A binder for this site on Hpa3, from Xanthomonas, faces a mixed chemical problem. The surface sets leucines and other nonpolar side chains beside glutamates, aspartates and arginines. Covering hydrocarbon is generally favorable, whereas taking water away from a charge is costly, and here the two kinds of group lie close together.

The target sequence is: MILESHNQTAATTAFFIGLSACLGLPGELAQRLGEGETILGPAGMLCRVHTQGQPGELMAFPEVILPLAARELGGEEVVMLLSLQEQLLTEYGWRLTLSDLGLLCVCPLLLVRTPEEVAAALDRGQVVARVVLDALATQVDKTQEVAS

The starting binder is a nanobody of 126 residues: QVQLQESGGGLVQAGGSLRLSCAASERTSVLKVMGWFRQGPGKEREFAAAINLKSGSTYYADSVKGRFTISRDNDKNTVYLQMNSLKPDDTAVYYCAAGLISDPGYIPLPAFYAYWGQGTQVTVSS

This is the structural model for those sequences.
């Protein structure tokens, strides 16, 4: 129905205006983020936010995209990332997965609903993403030293 | 943790040359590309040049092709940017960056570089 579409659009627009304010982003970036585009987060990581649901019950699915292409990972790197997955789930409440871009990403396990909660998740997710990158670099170096 | 240290920036006359260096604190096989981005006054950070650390393939922004040359010294974990025929428009802070993706489509995109140096100023006077 046209009325449902209008109400859903207005609620989504208000959500992303609120989110951009929480993140300190220009309103133009809020519109792009609301259209599903990837934007550069304040800590330098690519971020996306998917939304689903009805007005008043809107759920958000923040996603922090890592600069890691699955096709360029070797077997030892994959094993290390699978081992790290357990730690990410249990210690951080985040999951490591593959985005539709072929890049790895991290997503929170907990549902988030408000712009404030999503902004906090994006900030934390960029920290989690850095943990993954640093662990990969450290573990690959250690494995190479042992093997040689 | 990988750390990048730039050197070689400074003031130079138009038409002159300058060589930038970037040393990585450690070499790992996970690093696939190293390169240079620059940010001029009031401008966005833009790609200048990159080199694939395994293949040696080089990539350049159109604005620097033929004037800039990127190279590497594998023995010292170091990449170099030789900048010739410098123009006032080349004035910028030059940032060394290292990335984990070698796919050419990502090489010009700063978001796909995991490690960054602090930057070194290059000023080209007219």
């Amino acid at each position: 129905m046209i009325l449902e579409s209008h109400n859903q659009t207005a609620a989504t627009t208000a959500f992303f205006i609120g989110l951009s304010a929480c993140l300190g982003l220009p309103g133009e970036l809020a519109q792009r983020l609301g259209e599903g585009e990837t934007i550069l987060g304040p800590a330098g990581m690519l971020c996306r936010v998917h939304t689903q649901g009805q007005p008043g019950e809107l759920m958000a699915f923040p996603e922090v995209i890592l600069p890691l292409a699955a096709r360029e990972l070797g077997g030892e790197e994959v094993v290390m990332l699978l081992s790290l997955q357990e730690q990410l789930l249990t210690e951080y409440g985040w999951r490591l997965t593959l985005s539709d871009l072929g890049l790895l990403c991290v997503c929170p396990l907990l549902l988030v609903r408000t712009p404030e909660e999503v902004a906090a998740a994006l900030d934390r997710g960029q920290v989690v993403a850095r943990v993954v990158l640093d662990a990969l670099a450290t573990q690959v170096d250690k494995t190479q030293e042992v093997a040689s | 943790q990988v750390q990048l240290q730039e050197s070689g920036g400074g003031l130079v006359q138009a038409g002159g040359s300058l060589r930038l260096s970037c040393a990585a604190s450690e070499r790992t096989s996970v690093l696939k590309v190293m390169g240079w981005f620059r940010q001029g006054p009031g401008k966005e950070r833009e790609f200048a040049a990159a080199i694939n650390l395994k293949s040696g393939s080089t990539y350049y922004a159109d604005s620097v092709k033929g004037r800039f040359t990127i190279s590497r010294d594998n023995d010292k974990n170091t990449v170099y940017l030789q900048m010739n025929s410098l123009k006032p428009d080349d004035t910028a802070v030059y940032y060394c960056a290292a990335g984990l993706i070698s796919d050419p489509g990502y090489i010009p995109l700063p978001a796909f570089y995991a490690y960054w140096g602090q930057g070194t100023q290059v000023t080209v006077s007219s």

Numbering runs sequentially along each chain and follows no antibody convention. All the structures and binding effects described here are computed, and none has been measured.

The nanobody meets the target mainly through its CDR3 loop, with further contacts from CDR1. Each trial makes one swap in the best design so far and is compared with that design.

The first trial is F112M, in CDR3, and the predicted strength of binding grows. The binder's Phe112 rests against target residues Leu46, Pro67 and Leu103, and methionine keeps the leucines while letting go of the proline. Elsewhere, binder Tyr115 gains a hydrogen bond to target Asp134, and binder Thr28 loses contact with target Asp141. A flexible chain may fit this nonpolar patch more easily than a rigid ring, allowing the loop to settle differently. Met112 is carried forward.

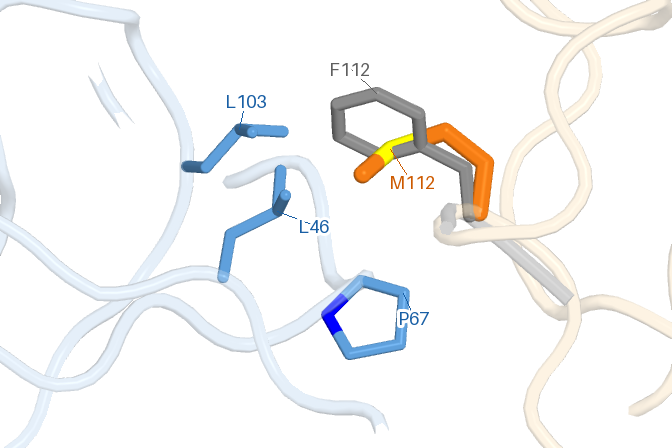
The F112M swap, with the old side chain in gray, the new one in orange, and target residues Leu46, Pro67 and Leu103 in blue. The close-ups each come from a single predicted structure, whose polar contacts are dashed; only those that persist from model to model count as bonds in the text.

Judged against the best design so far, L100I confers greatly diminished predicted binding. Leu100, in the binder's CDR3, lies against target Leu68, but with isoleucine the nanobody cannot be placed reliably on the target. The two side chains are isomers, so shape is the likely cause: isoleucine branches next to the backbone, where it may crowd the loop. Leucine stays.

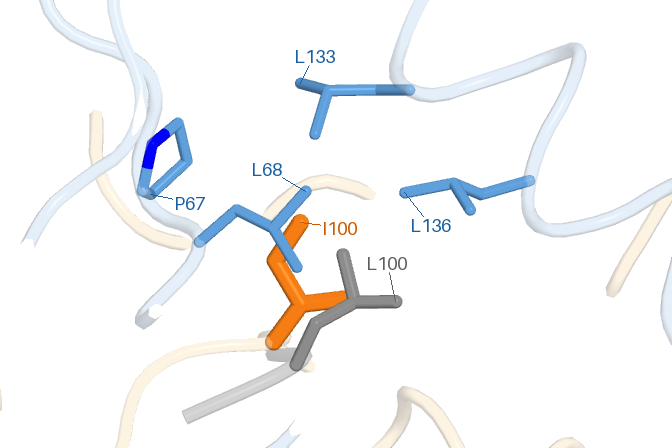
The L100I swap beside target residues Pro67, Leu68, Leu133 and Leu136.

When it comes to Y106D, modelled binding gets worse. Tyr106 of CDR3 only grazes target Leu101 and Leu103, and aspartate finds no lasting contact. Binder Ala114 now touches target Leu133, but hydrogen bonds are lost between binder Asp103 and target Glu72 and between binder Tyr115 and target Asp134. The tyrosine may support the shape of the loop, or a charge may be unwelcome near the leucines. The swap is dropped.

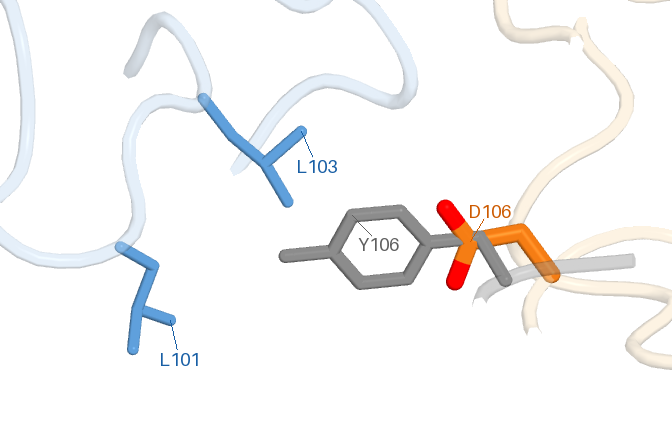
The Y106D swap with target residues Leu101 and Leu103.

If Y115I goes ahead, the best design so far is expected to remain the better binder by a wide margin. Tyr115, at the end of CDR3, forms hydrogen bonds to target Asp134 and to the backbone of target Leu133. The isoleucine variant has no dependable binding geometry. Isoleucine lacks the reach, the flat ring and the polar tip of tyrosine, any of which could matter, and Tyr115 is retained.

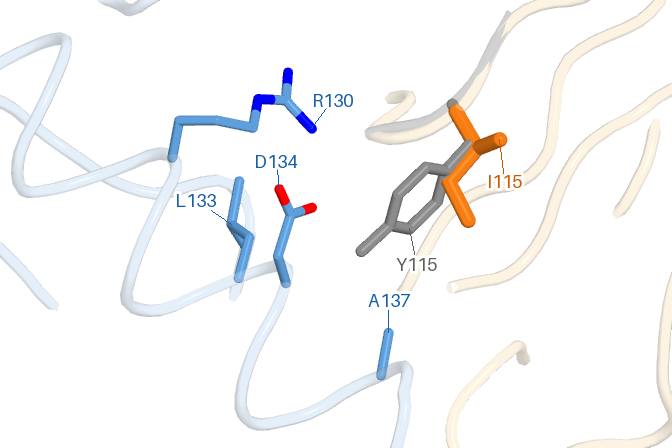
The Y115I variant laid onto the earlier design's pose, with target residues Arg130, Leu133, Asp134 and Ala137.

The I101Y variant loses a great deal of predicted affinity. The binder's Ile101, in CDR3, nestles against the target loop formed by Pro67, Leu68 and Ala69. With tyrosine, no convincing arrangement of the complex emerges. A long, rigid ring is probably too much for a space that suits a compact aliphatic group, and the swap is set aside.

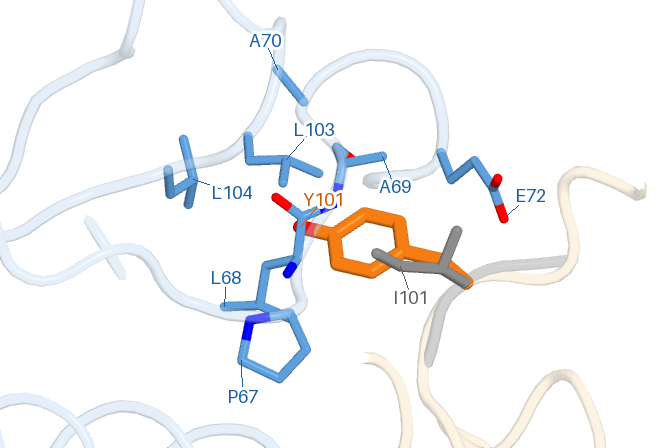
The I101Y variant laid onto the earlier design's pose, with target residues including Pro67, Leu68, Ala69 and Leu103.

For A111V, the computed verdict is roughly neutral for binding. Ala111 of CDR3 touches Leu46 on a target strand, and valine extends that contact to target Leu40 and Met45. Touching more of the target brings no evident benefit, perhaps because fitting in the extra methyl groups costs as much as burying them returns. Alanine stays.

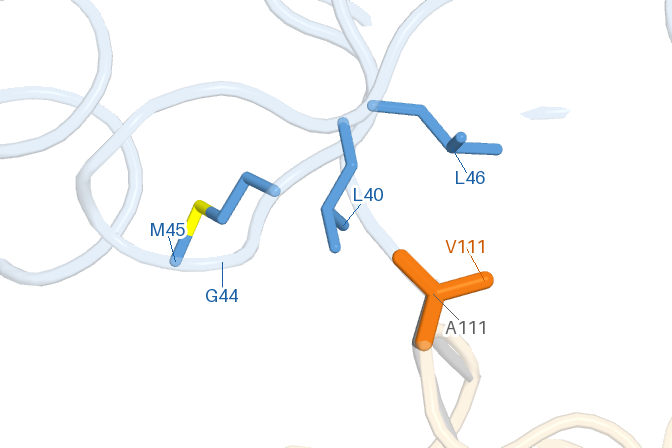
The A111V swap beside target residues Leu40, Gly44, Met45 and Leu46.

For the I101G variant, the predicted strength of binding shrinks sharply. Where the binder's isoleucine covers target Pro67, Leu68 and Ala69, glycine merely brushes target Leu68 and Glu72. Removing the side chain gives up nonpolar packing and makes the backbone more flexible, and both probably contribute. Ile101 is kept.

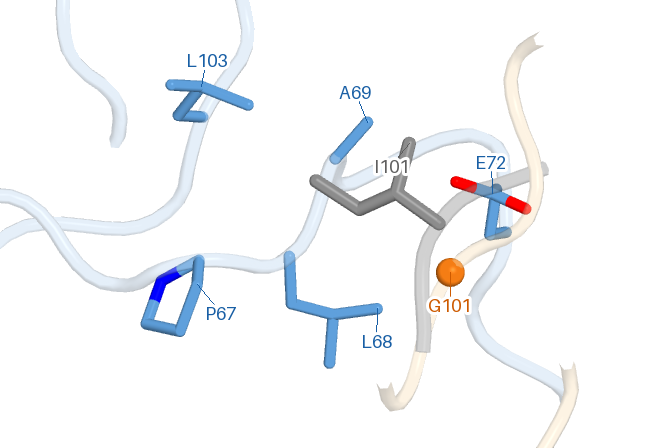
The I101G swap with target residues Pro67, Leu68, Ala69, Glu72 and Leu103.

Compared with the best design so far, V30F confers essentially no change in modelled binding. Val30, in CDR1, touches Ala137 on a target helix, and phenylalanine spreads onto Leu136 and Val140 of that helix as well. Meanwhile, binder Asp103 loses its salt bridge with target Arg71, and binder Tyr115 its hydrogen bond to target Asp134. The nonpolar gains and polar losses may cancel. The swap is not adopted.

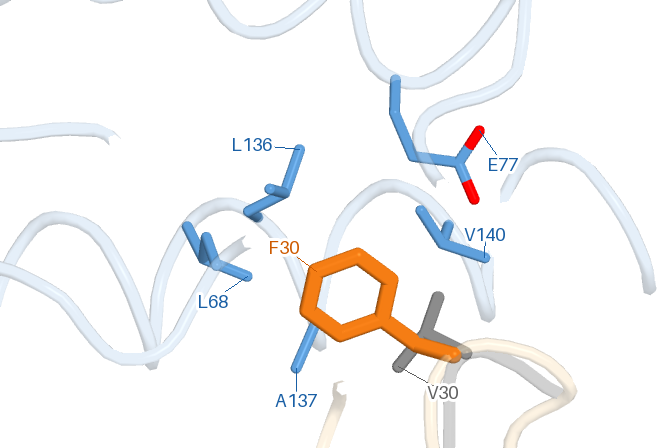
The V30F swap among target residues Leu68, Glu77, Leu136, Ala137 and Val140.

With L100M, predicted binding gets better. The binder's Leu100 contacts target Leu68, and methionine preserves that contact while also reaching target Leu133. Its longer, unbranched chain appears well suited to spanning the nonpolar space between the target's loop and its helix. Met100 joins Met112 in the best design so far.

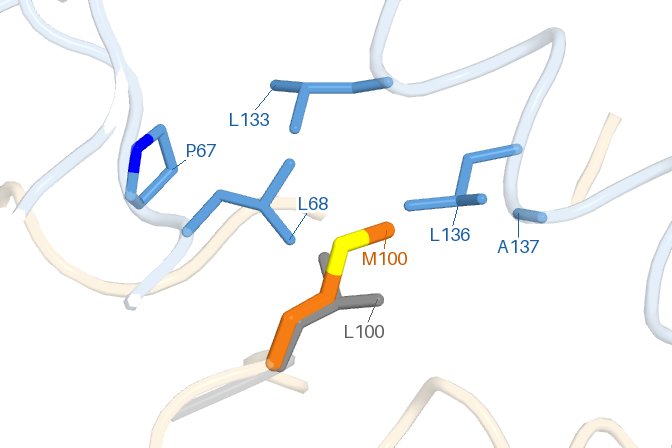
The L100M swap with target residues Pro67, Leu68, Leu133, Leu136 and Ala137.

If A111L is made, the best design so far is predicted to remain the better binder. Leucine keeps the contact that binder Ala111 makes with target Leu46 and adds target Leu40, so the contacts alone do not explain the loss. Since valine is tolerated here, a reasonable inference is that room is limited and leucine exceeds it. Ala111 remains.

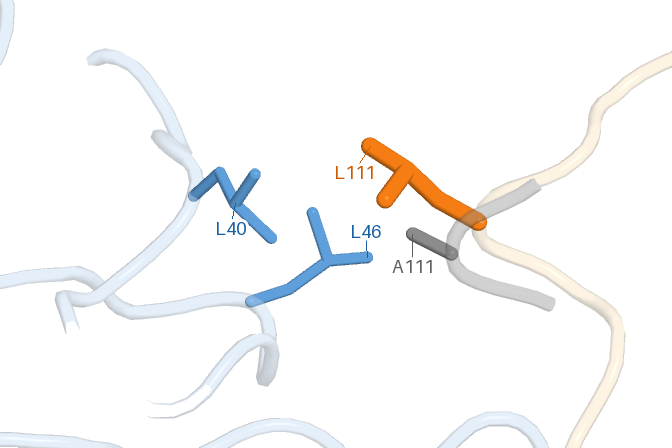
The A111L swap beside target residues Leu40 and Leu46.

The V30I variant keeps about the same predicted affinity. In the current design, binder Val30 lies against target Leu136 and Ala137. Isoleucine holds on to Ala137 but exchanges Leu136 for target Glu77. Taken with the phenylalanine result, this suggests a permissive position where nonpolar groups of several sizes serve equally well. Valine is left in place.

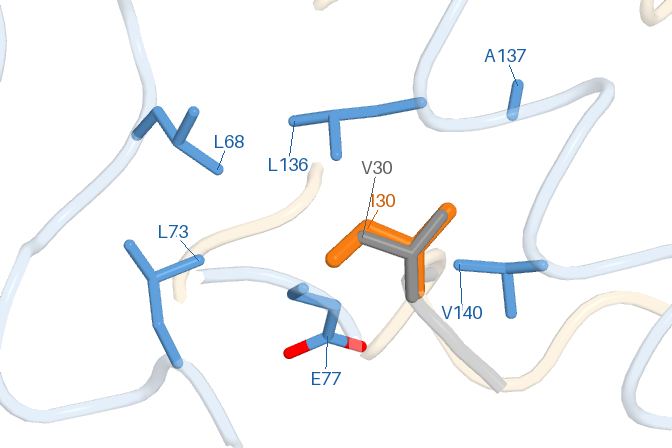
The V30I swap with target residues including Glu77, Leu136, Ala137 and Val140.

The computed verdict on S102P is strongly destabilizing for binding. Ser102 of CDR3 holds target Glu72 through both backbone and side-chain hydrogen bonds. Proline only leans against the glutamate, and the backbone hydrogen bond between neighboring binder Asp103 and Glu72 disappears too. Proline has neither an amide hydrogen nor a hydroxyl, so it probably leaves the carboxylate partly covered and short of partners. Serine stays.

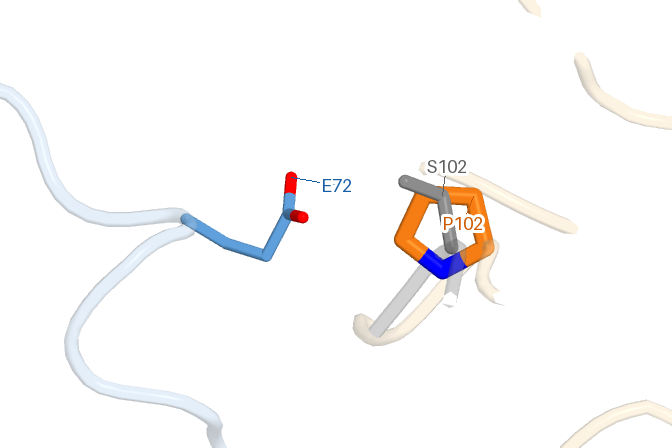
The S102P swap beside target residue Glu72.

When A111V is tried on the design that now carries Met100, the predicted strength of binding persists. Valine again reaches target Leu40 and Met45 in addition to the Leu46 that alanine touches, but this time binder Met112 loses its own contact with Leu46. The adjacent binder side chains may be competing for the same surface. Alanine is again retained.

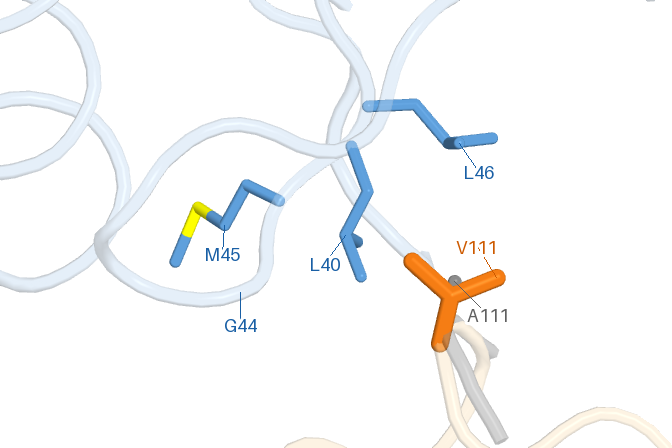
The A111V swap with target residues Leu40, Gly44, Met45 and Leu46.

Judged against the best design so far, M100F confers no appreciable change in predicted binding. Phenylalanine spans target Leu68 and Leu133 just as methionine does. Elsewhere, binder Val30 picks up target Val140, while binder Tyr115 slips off target Ala137. Bridging the leucines with a nonpolar group seems to count for more than whether that group is a thioether or a ring. Met100 is kept.

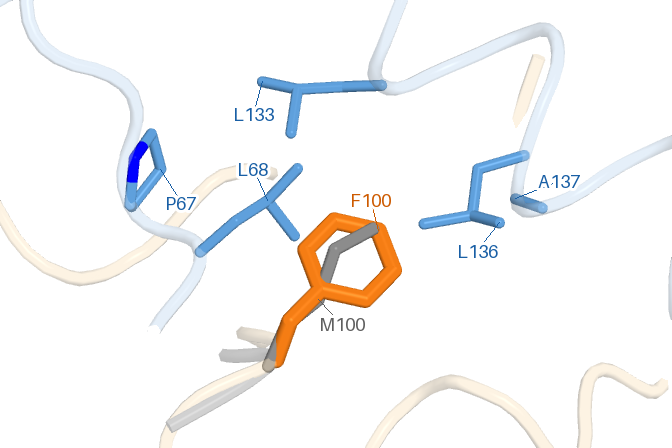
The M100F swap among target residues Pro67, Leu68, Leu133, Leu136 and Ala137.

In the case of I101L, modelled binding gets worse. Leucine retains the contacts of binder Ile101 with target Pro67, Leu68 and Ala69 and even adds target Leu103, so no missing contact accounts for the result. Isoleucine's branch near the backbone may give a closer fit or steady the loop here, although the same feature seems harmful at binder position 100. The swap is discarded.

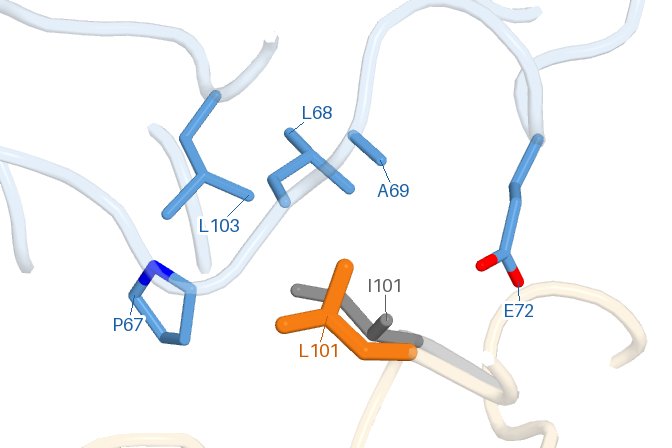
The I101L swap beside target residues Pro67, Leu68, Ala69, Glu72 and Leu103.

Should M100S go ahead, the best design so far is expected to be much the better binder. The binder's Met100 links target Leu68 and Leu133, whereas the serine variant settles into no trustworthy position on the target. Serine is short and polar, and presumably cannot fill the nonpolar space that methionine or phenylalanine occupies. Methionine remains.

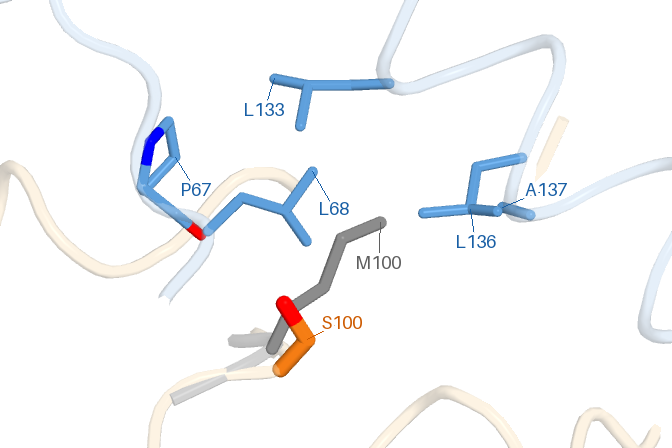
The M100S variant laid onto the earlier design's pose, with target residues Pro67, Leu68, Leu133, Leu136 and Ala137.

The Y115W variant roughly keeps its computed affinity. Like the binder's tyrosine, tryptophan forms a hydrogen bond to target Asp134 and rests on target Ala137, and it also covers target Leu133. Binder Met100 shifts from target Leu133 to Leu136, and binder Val30 from target Leu136 to Val140. Another aromatic hydrogen-bond donor thus seems to do the same job, redistributing the packing along the helix without net gain. Tyr115 stays.

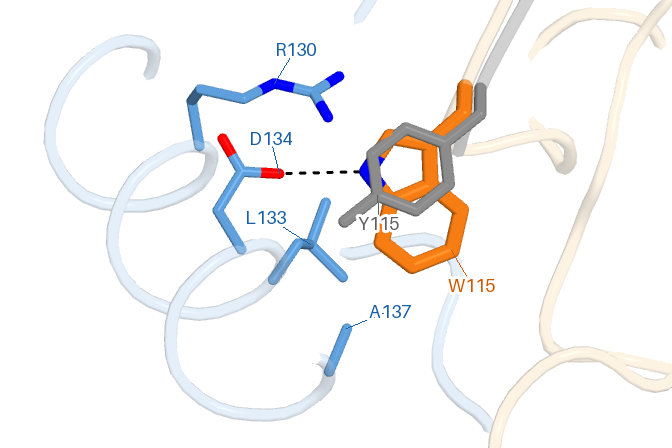
The Y115W swap with target residues Arg130, Leu133, Asp134 and Ala137.

For I101D, the predicted verdict is severely destabilizing for binding. The fit of binder Ile101 against target Pro67, Leu68 and Ala69 gives way to a complex too uncertain to interpret. Aspartate would bring a negative charge onto a nonpolar surface and near target Glu72, which plausibly explains the loss. Isoleucine is retained.

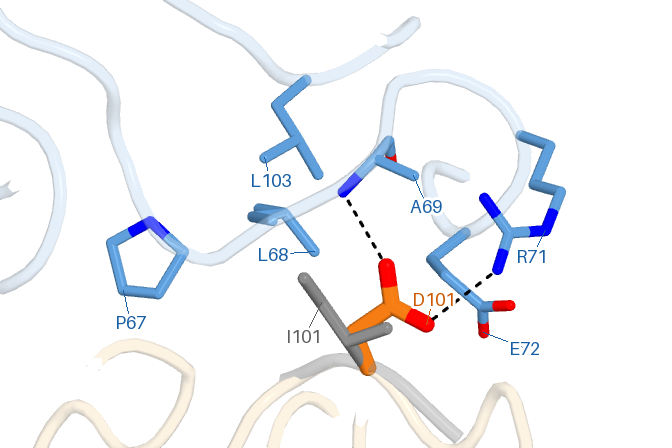
The I101D variant laid onto the earlier design's pose, with target residues including Pro67, Leu68, Ala69, Arg71 and Glu72.

The best design overall carries F112M and L100M. It is predicted to bind far better than the starting nanobody, although its modelled interface is only moderately certain.

Its sequence is: QVQLQESGGGLVQAGGSLRLSCAASERTSVLKVMGWFRQGPGKEREFAAAINLKSGSTYYADSVKGRFTISRDNDKNTVYLQMNSLKPDDTAVYYCAAGMISDPGYIPLPAMYAYWGQGTQVTVSS

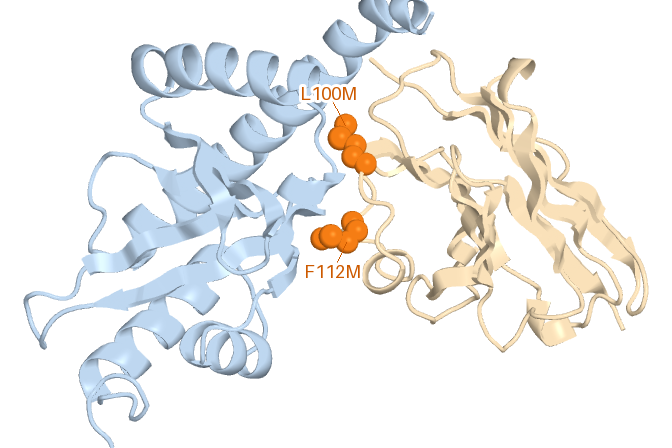
The whole final complex, with the target in pale blue, the binder in pale orange, and the side chains introduced by L100M and F112M as orange spheres.

Against Hpa3, the predictions favor an interface carried by CDR3, with closely fitted nonpolar side chains beside hydrogen-bond donors for the target's carboxylates. Binder position 100 does best with methionine or phenylalanine, which bridge target Leu68 and Leu133. Position 101 prefers isoleucine against target Pro67 to Ala69, and even leucine falls short. Serine at position 102 supplies hydrogen bonds to target Glu72. At position 112, methionine is favored over phenylalanine, and in the final model it touches target Pro67 as well as Leu46 and Leu103. Position 115 suits tyrosine or tryptophan, aromatic residues that can reach target Asp134.

The predictions disfavor isoleucine or serine at binder position 100, a bulky ring, glycine or a negative charge at 101, proline at 102, aspartate in place of Tyr106, and isoleucine at 115. Binder position 111 is best kept small, as alanine or valine, while position 30 accepts valine, isoleucine or phenylalanine. At neither does extra bulk improve predicted binding, even when it touches more of the target.